Designing a minibinder against an HTH CENPB-type domain

An arginine projects from one helix of the target, with a tryptophan beside it and acidic side chains a turn away on either side. The target is an HTH CENPB-type domain-containing protein from Heligmosomoides polygyrus, and the binder is a 77-residue miniprotein. All structures and effects on binding described here are computed estimates, and none has been measured.

Target sequence: MPVPNCSIRKRQPISLDEKKAIIEEARTKSVPEVAVHFNRKYPESTIRTILKDKEKILKAVEEGAESKRARIRAAKHSVLDEALLRWFKDVRSQNIPVDTHTLKAEAVELARMLDIGDFNASEGWASRFKNRHGIVFKQVQGEAGDLDMEAVSDWHQTVLYKELEL

Starting binder: MIVEEYDGEDFSYRIFAERLSPDEVLIVINFTVRRHSFIIVLRIIGDRVYIRARGPRELILEIIEERVERFLRLLRQ

This is the structural model for those sequences.
Amino acid sequence: MPVPNCSIRKRQPISLDEKKAIIEEARTKSVPEVAVHFNRKYPESTIRTILKDKEKILKAVEEGAESKRARIRAAKHSVLDEALLRWFKDVRSQNIPVDTHTLKAEAVELARMLDIGDFNASEGWASRFKNRHGIVFKQVQGEAGDLDMEAVSDWHQTVLYKELEL
Amino acid sequence: MIVEEYDGEDFSYRIFAERLSPDEVLIVINFTVRRHSFIIVLRIIGDRVYIRARGPRELILEIIEERVERFLRLLRQ
């Protein structure tokens, strides 16, 4: 009977991605051929055990991929929230009027730049954003600032793309 | 997450960075300069940087060349 907390024979765990790779090679190869393909990194008995659990392993890989995509989407939404708030504060500090329509338009464009699919800046979303950050729109248009028509005519919606090497 | 912030009279910026995967980092920069506010998105994938920005074209190109590229050089160090 092994003792409790028994890590007497500690092996490096084989990752789900590694197990998936073994399963994929076994589609066209026998177990000995799979072992040769991976330079005998994995014993044949290990390969057989992995193939025996094939359905469980592939399900876990899919669940992990879904979890990663969800975390990436959450990270992108967090970045959207912070960047939009900073943009709003900067624009307001310059006495540029911002209404809910302008806020939603900027959010949609930022979402596009972040590759957030199916983002909809609904009235509900805008309300939650304003409540989350304590934003209150006031009648701040008592003073008309000069509109630079030349600077306005230079403004456009096109997203600039550039690629650089590090 | 906020990585760097600068508030000057002529321009200001705030940089946010998020690692999306072992191979991909997302960096977003809020710039305010010459009465314009811009958002510049950098996606670093491996050794390539993909830059997306919206606004007046000439000003955006100036900002990328003079500030963003210098920032990227500092990240390599």

The binder lays its sheet across the target helices bearing R86 and M113, and its fifth strand pairs with the target strand around K162. Each mutant is made from, and compared with, the best design so far, called the working design. Residues belong to the binder unless assigned to the target.

1. The predicted effect of F16V with H36R is much stronger binding. On strand 2, F16 lies against target E82 and A83, whereas the smaller valine meets target V79 and E82. On strand 4, H36 only grazes the target, but arginine forms a salt bridge with target D154. E5 also gains a bridge to target R86. Either edit could be responsible, and both enter the working design.

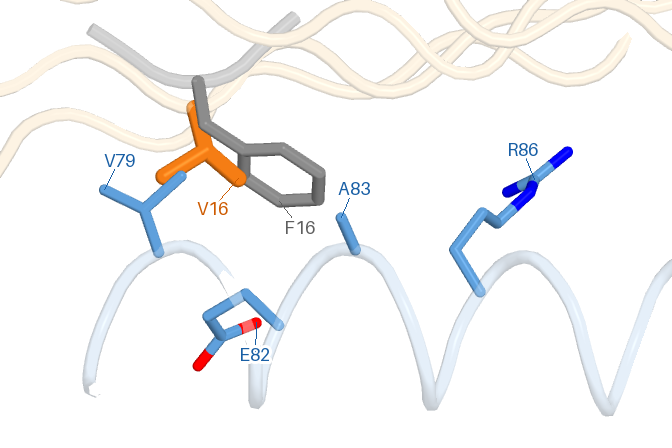
F16V near target V79, E82, A83 and R86, with the old side chain gray, the new one orange and target residues blue. Each close-up shows one of several predicted models, with close polar atoms joined by dashes; the discussion ignores those that don't recur across predictions.

2. In terms of predicted binding, L26F with R36N is a long step backward. On strand 3, phenylalanine keeps the leucine's contact with target L114 but trades target V79 for K76. The short, neutral asparagine gives up the bridge to target D154. Both changes could contribute to the decline, and neither is kept.

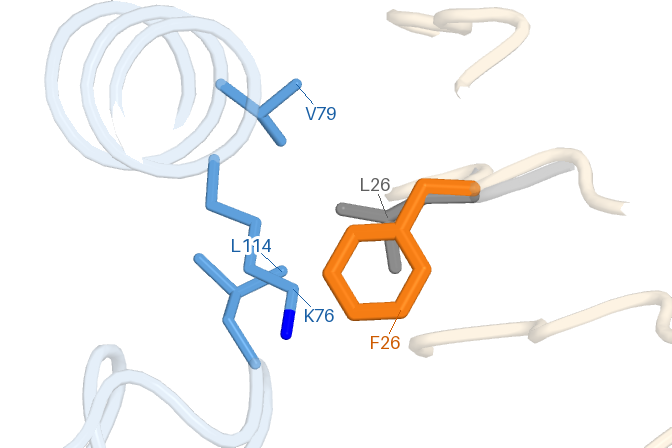
L26F beside target K76, V79 and L114.

3. L26F with G55I is predicted to bind far more loosely than the working design. No reliable pose emerges, so the new contacts cannot be read. G55 lies in a loop skimming target D154, W155 and T158, where isoleucine may be too bulky. Two poor results with L26F also cast suspicion on the ring, though neither isolates it.

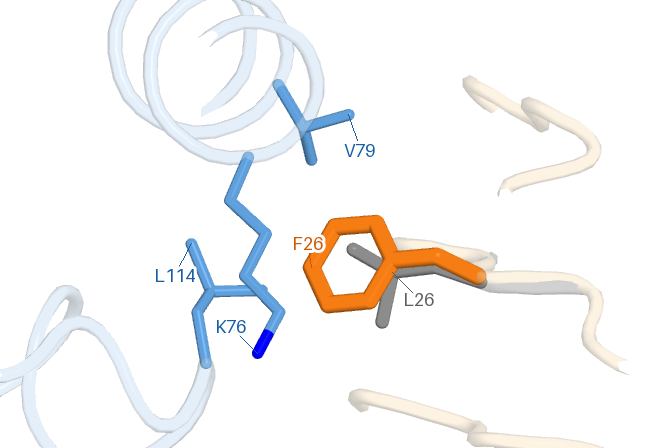
L26F near target K76, V79 and L114, with the mutant overlaid on the earlier pose.

4. N30D with S37Y is expected to weaken binding greatly. On strand 3, aspartate replaces a hydrogen bond to the backbone of target A83 with a salt bridge to target R86. Tyrosine leaves the serine's partners, target Q94 and W155, to lie against target R86, W87 and D90. Meanwhile E5 and D7 lose their bridges to target R86, and I39 leaves target W87, so the new contacts may simply displace old ones.

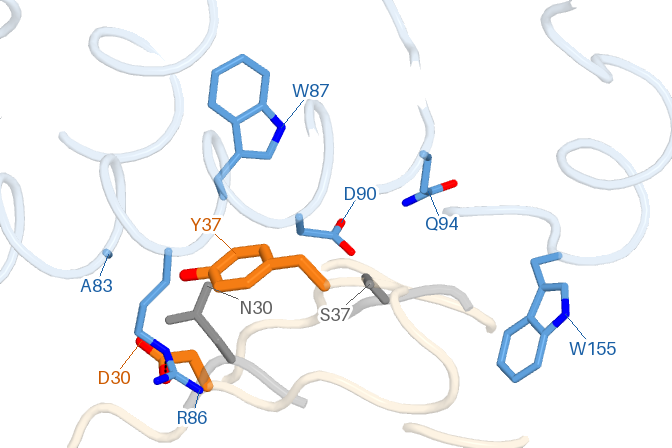
S37Y and N30D among target A83, R86, W87, D90, Q94 and W155.

5. For modelled binding, the combination R14T, N30L, T32R and R35G is an improvement. Leucine covers target R86 and W87, offering a nonpolar surface where asparagine offered a hydrogen bond. T32 hardly reaches the target, while arginine bridges to target D90 and rests against Q94. T14 gives up a bridge to target E82 but still touches R86, now without a competing positive charge. G35 loses only a glancing contact. The credit cannot be divided, and all four edits join the working design.

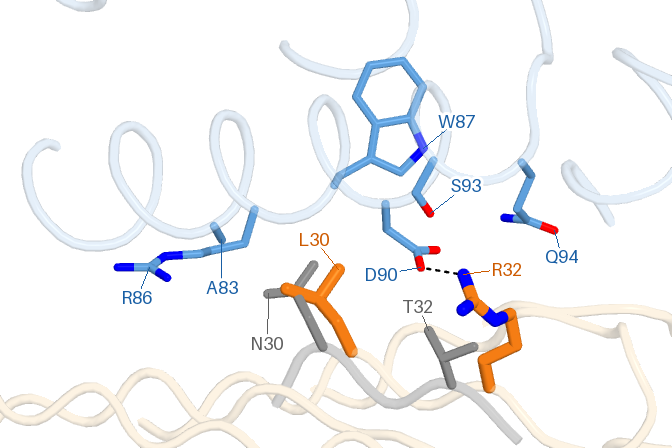
N30L and T32R facing target A83, R86, W87, D90, S93 and Q94.

6. With V28I, R48Q, I60M and I64Q, computed binding is looser. I28 touches target A83 just as valine does. Glutamine at 48, on strand 5, loses the salt bridges to target E163 and E165. In the binder's helix, M60 loses target L160 and Q64 makes no lasting contact. The pose shifts, and lost contacts along the target strand may explain the decline.

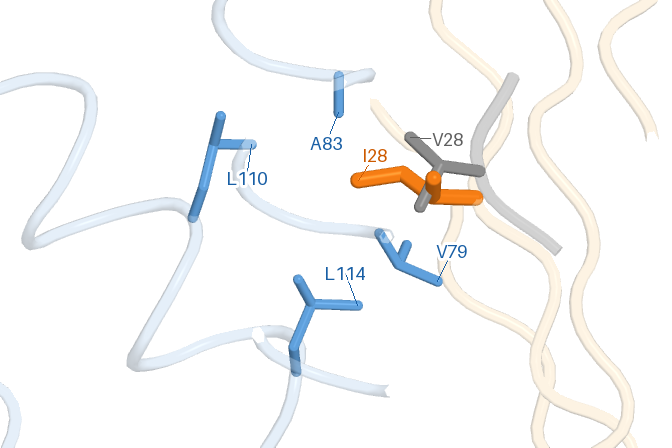
V28I near target V79, A83, L110 and L114.

7. The expected effect of E5Y, V16L, S37Y and P56T is weaker binding. Y5 cannot keep the bridge to target R86, and T56 loses only a faint contact. L16 adds target A83 and Y37 reaches target W87, but the pose moves, pulling V28 off target A83 and V49 off target L166. The added bulk may disturb the sheet's fit.

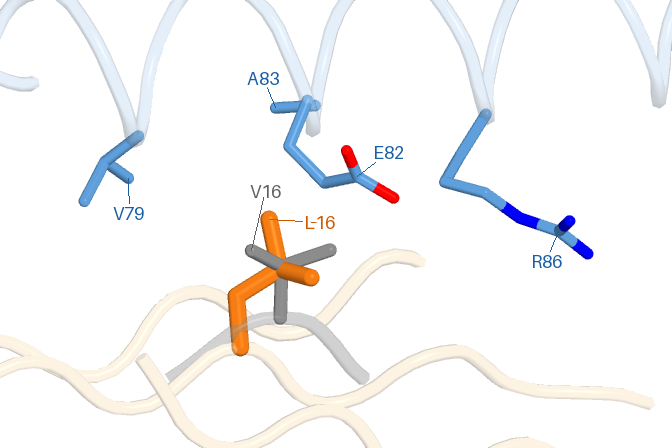
V16L beside target V79, E82, A83 and R86.

8. In predicted binding, M1P with A53S is neither a gain nor a loss. M1 touches target S78, V79 and E82, while proline retains only S78. Residue 53 loses its backbone hydrogen bond to target L160 as the pose shifts. The contacts do not explain why these losses cost so little, and the working design stays unchanged.

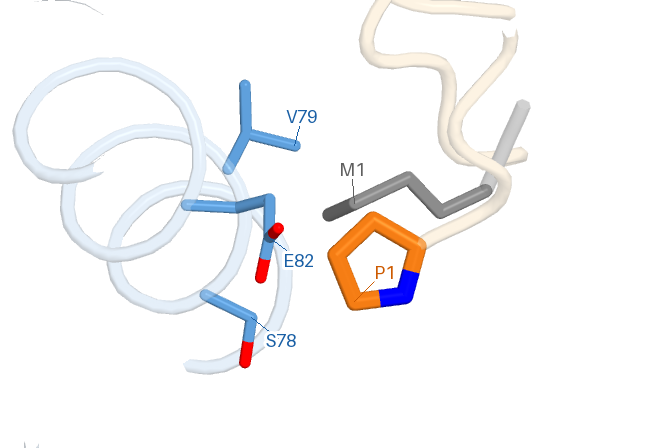
M1P near target S78, V79 and E82.

9. The mutant carrying R48L, R54P, R57W and L61R is predicted to bind more loosely. Leucine removes the bridges to target E163 and E165. Proline removes R54's bridge to target E106 and its packing against target E109, M113 and V159; lacking a backbone NH, it also suits a strand poorly. W57 and R61 find no stable partners in the shifted pose.

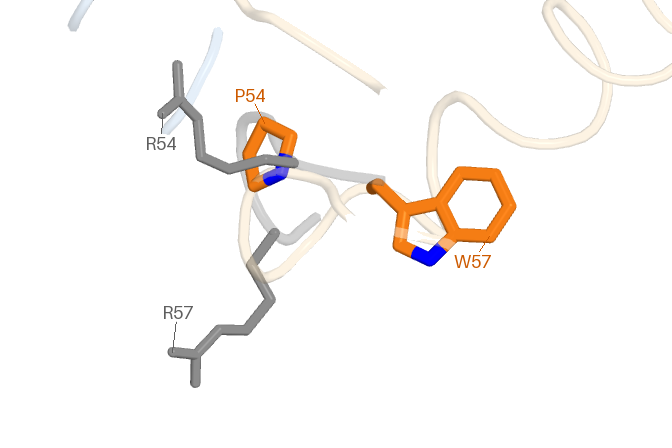
R54P and R57W, with the old binder overlaid on the new pose and no target residue near enough to draw.

10. P22E with E24R is expected to leave binding about the same. These positions, in a loop and at the start of strand 3, make no sustained target contact before or after, which probably explains why their charges matter little. Neither edit is adopted.

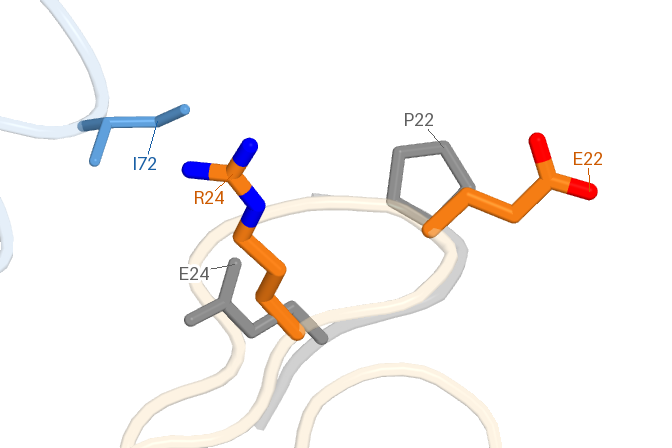
E24R and P22E with target I72.

11. For computed binding, E5W with R48F is a step backward. Tryptophan lies against target R86 in place of the salt bridge, while phenylalanine loses target E163 and E165 and gains nothing. The pose shifts, and V49 and I51 lose packing along the target strand. Each replacement of R48 so far accompanies a decline, suggesting that this acidic edge prefers a positive partner.

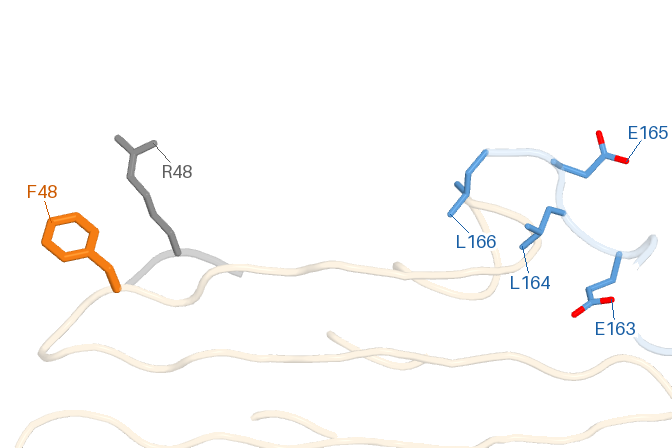
R48F alongside target E163, L164, E165 and L166.

12. E5T, E18I, V28E and L30H together are predicted to give far looser binding. The model finds no dependable pose. In the working design, E5 pairs with target R86, E18 touches target V79, and V28 and L30 cover target A83, R86 and W87. Putting a charge and a polar ring into that covered patch is a plausible cause.

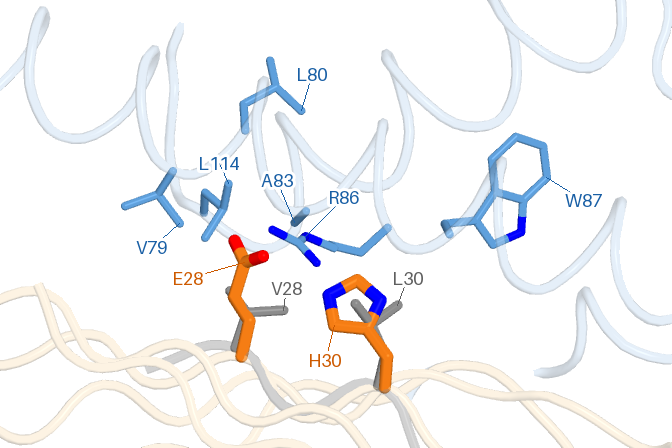
V28E and L30H near target V79, A83, R86 and W87, with the mutant overlaid on the earlier pose.

13. With E5S, E18R, G55A and R57Q, predicted binding is neither stronger nor weaker. Serine loses the bridge to target R86. R18 keeps target V79, adds A75 and hydrogen-bonds to S78, while positions 55 and 57 remain marginal. The E5 bridge therefore seems dispensable, at least with this possible compensation. The working design is retained.

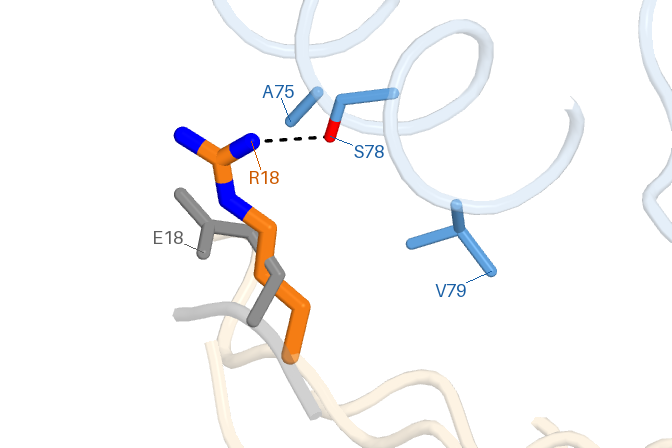
E18R beside target A75, S78 and V79.

14. In terms of predicted binding, the set L30V, I39S, R43L and I51V is a large step backward. V30 keeps target W87 but exchanges R86 for A83. On strand 4, serine scarcely reaches target L110 and M113, which isoleucine covers, and L43 loses the bridge to target D115. V51 preserves the backbone bond to target K162 but no longer packs against K162 or L164. Shorter side chains probably leave both surfaces underfilled.

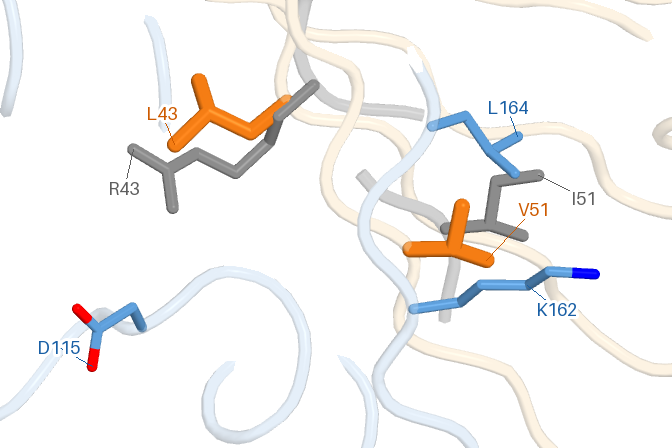
I51V and R43L near target D115, K162 and L164.

15. With L30R, V41M, Y50I and I60L, modelled binding is looser. R30 keeps target W87 and bridges to target E106 but leaves R86. M41 holds target M113 and loses L114. I50 moves from target E163 to Y161, and L60 adds target T158 to L160. The new bridge apparently does not repay the altered packing over the helices.

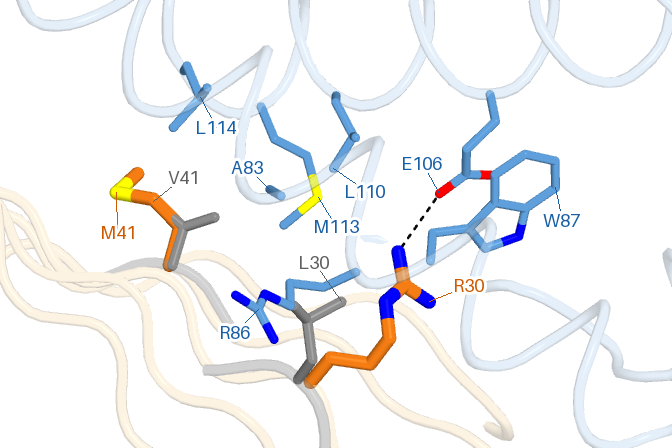
L30R and V41M among target R86, W87, E106, L110, M113 and L114.

16. S37P with E62Q is expected to make little difference to binding. S37 now only brushes target D90 and Q94, so little is lost when proline drops those contacts. Position 62, in the helix, has no steady partner in either form. Neither edit is carried forward.

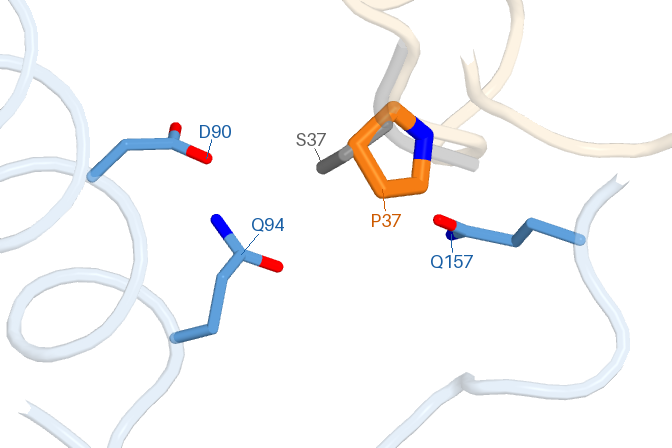
S37P near target D90, Q94 and Q157.

17. For modelled binding, the set M1R, V16R, I39W and Y50R is a major setback. No convincing pose results. The original residues pack against the target: M1 and V16 around E82, I39 on L110 and M113, and Y50 on E163. Tryptophan may overfill the space at 39, but the three arginines could equally contribute.

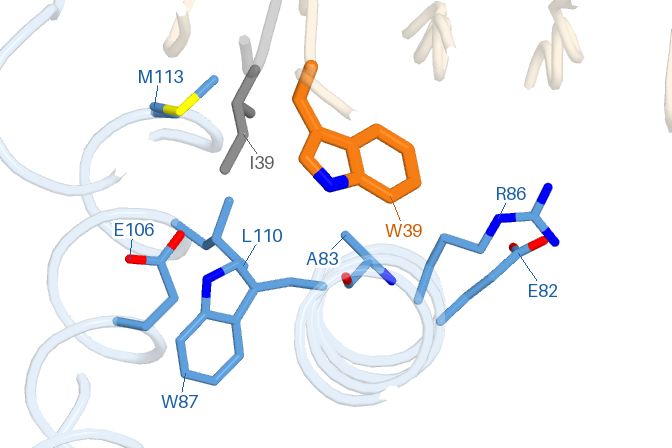
I39W near target A83, R86, W87, E106, L110 and M113.

18. R32S, R54E, R57L and E69F together are predicted to loosen binding. Serine is too short to keep the bridge to target D90. E54 loses the bridge to target E106 and brings its negative charge near target E109. F69 gives up the helix's bridge to target K162, while L57 loses little. Poorer charge matching is the likely cause.

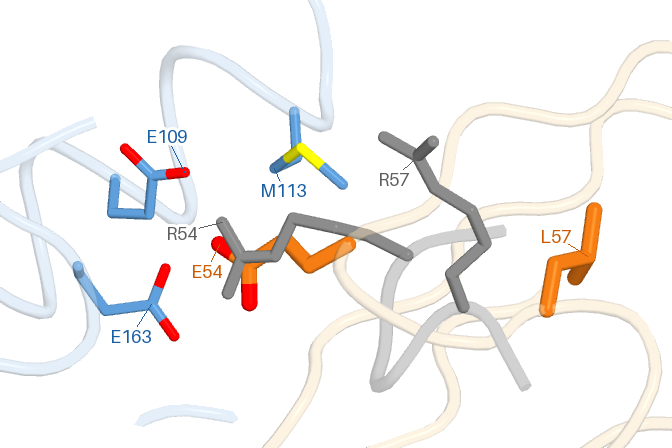
R54E and R57L near target E109, M113 and E163, with the old binder overlaid on the new pose.

The best design overall is mutant 5, which carries R14T, F16V, N30L, T32R, R35G and H36R. Its interface is modelled with confidence, and it is predicted to bind far better than the starting binder.

Final binder: MIVEEYDGEDFSYTIVAERLSPDEVLIVILFRVRGRSFIIVLRIIGDRVYIRARGPRELILEIIEERVERFLRLLRQ

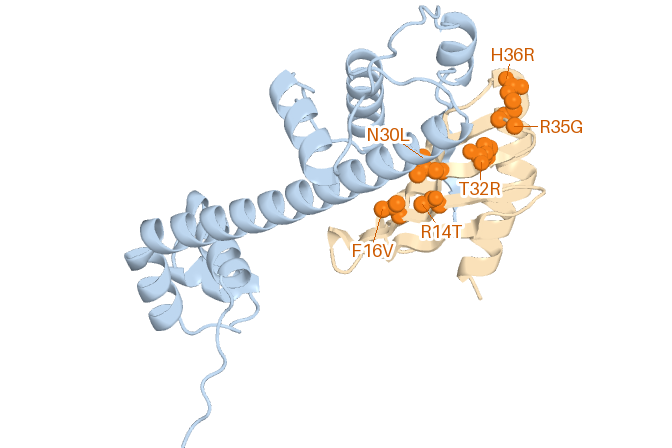
The final complex, with the target pale blue, the binder pale orange and side chains that differ from the start as orange spheres.

The predictions favor a sheet with moderately sized nonpolar side chains over the target helices: V16, L26, V28, L30, I39 and V41 cover target V79, E82, A83, R86, W87, L110, M113 and L114. They also favor pairing strand 5 with target L160 to L166, supported by the packing of V49 and I51. Around these surfaces, arginines at 32, 36, 43, 48 and 54 meet target D90, D154, D115, E163/E165 and E106, respectively, and E69 meets target K162. Positions 22, 24 and 62 appear tolerant.

Because every mutant combines edits, the cautions apply best as patterns. The predictions disfavor aromatic rings at 26, 37 and 39, charged or polar groups at 28 and 30, shorter side chains at 39 and 51, and removal of the arginines facing the target's acidic residues.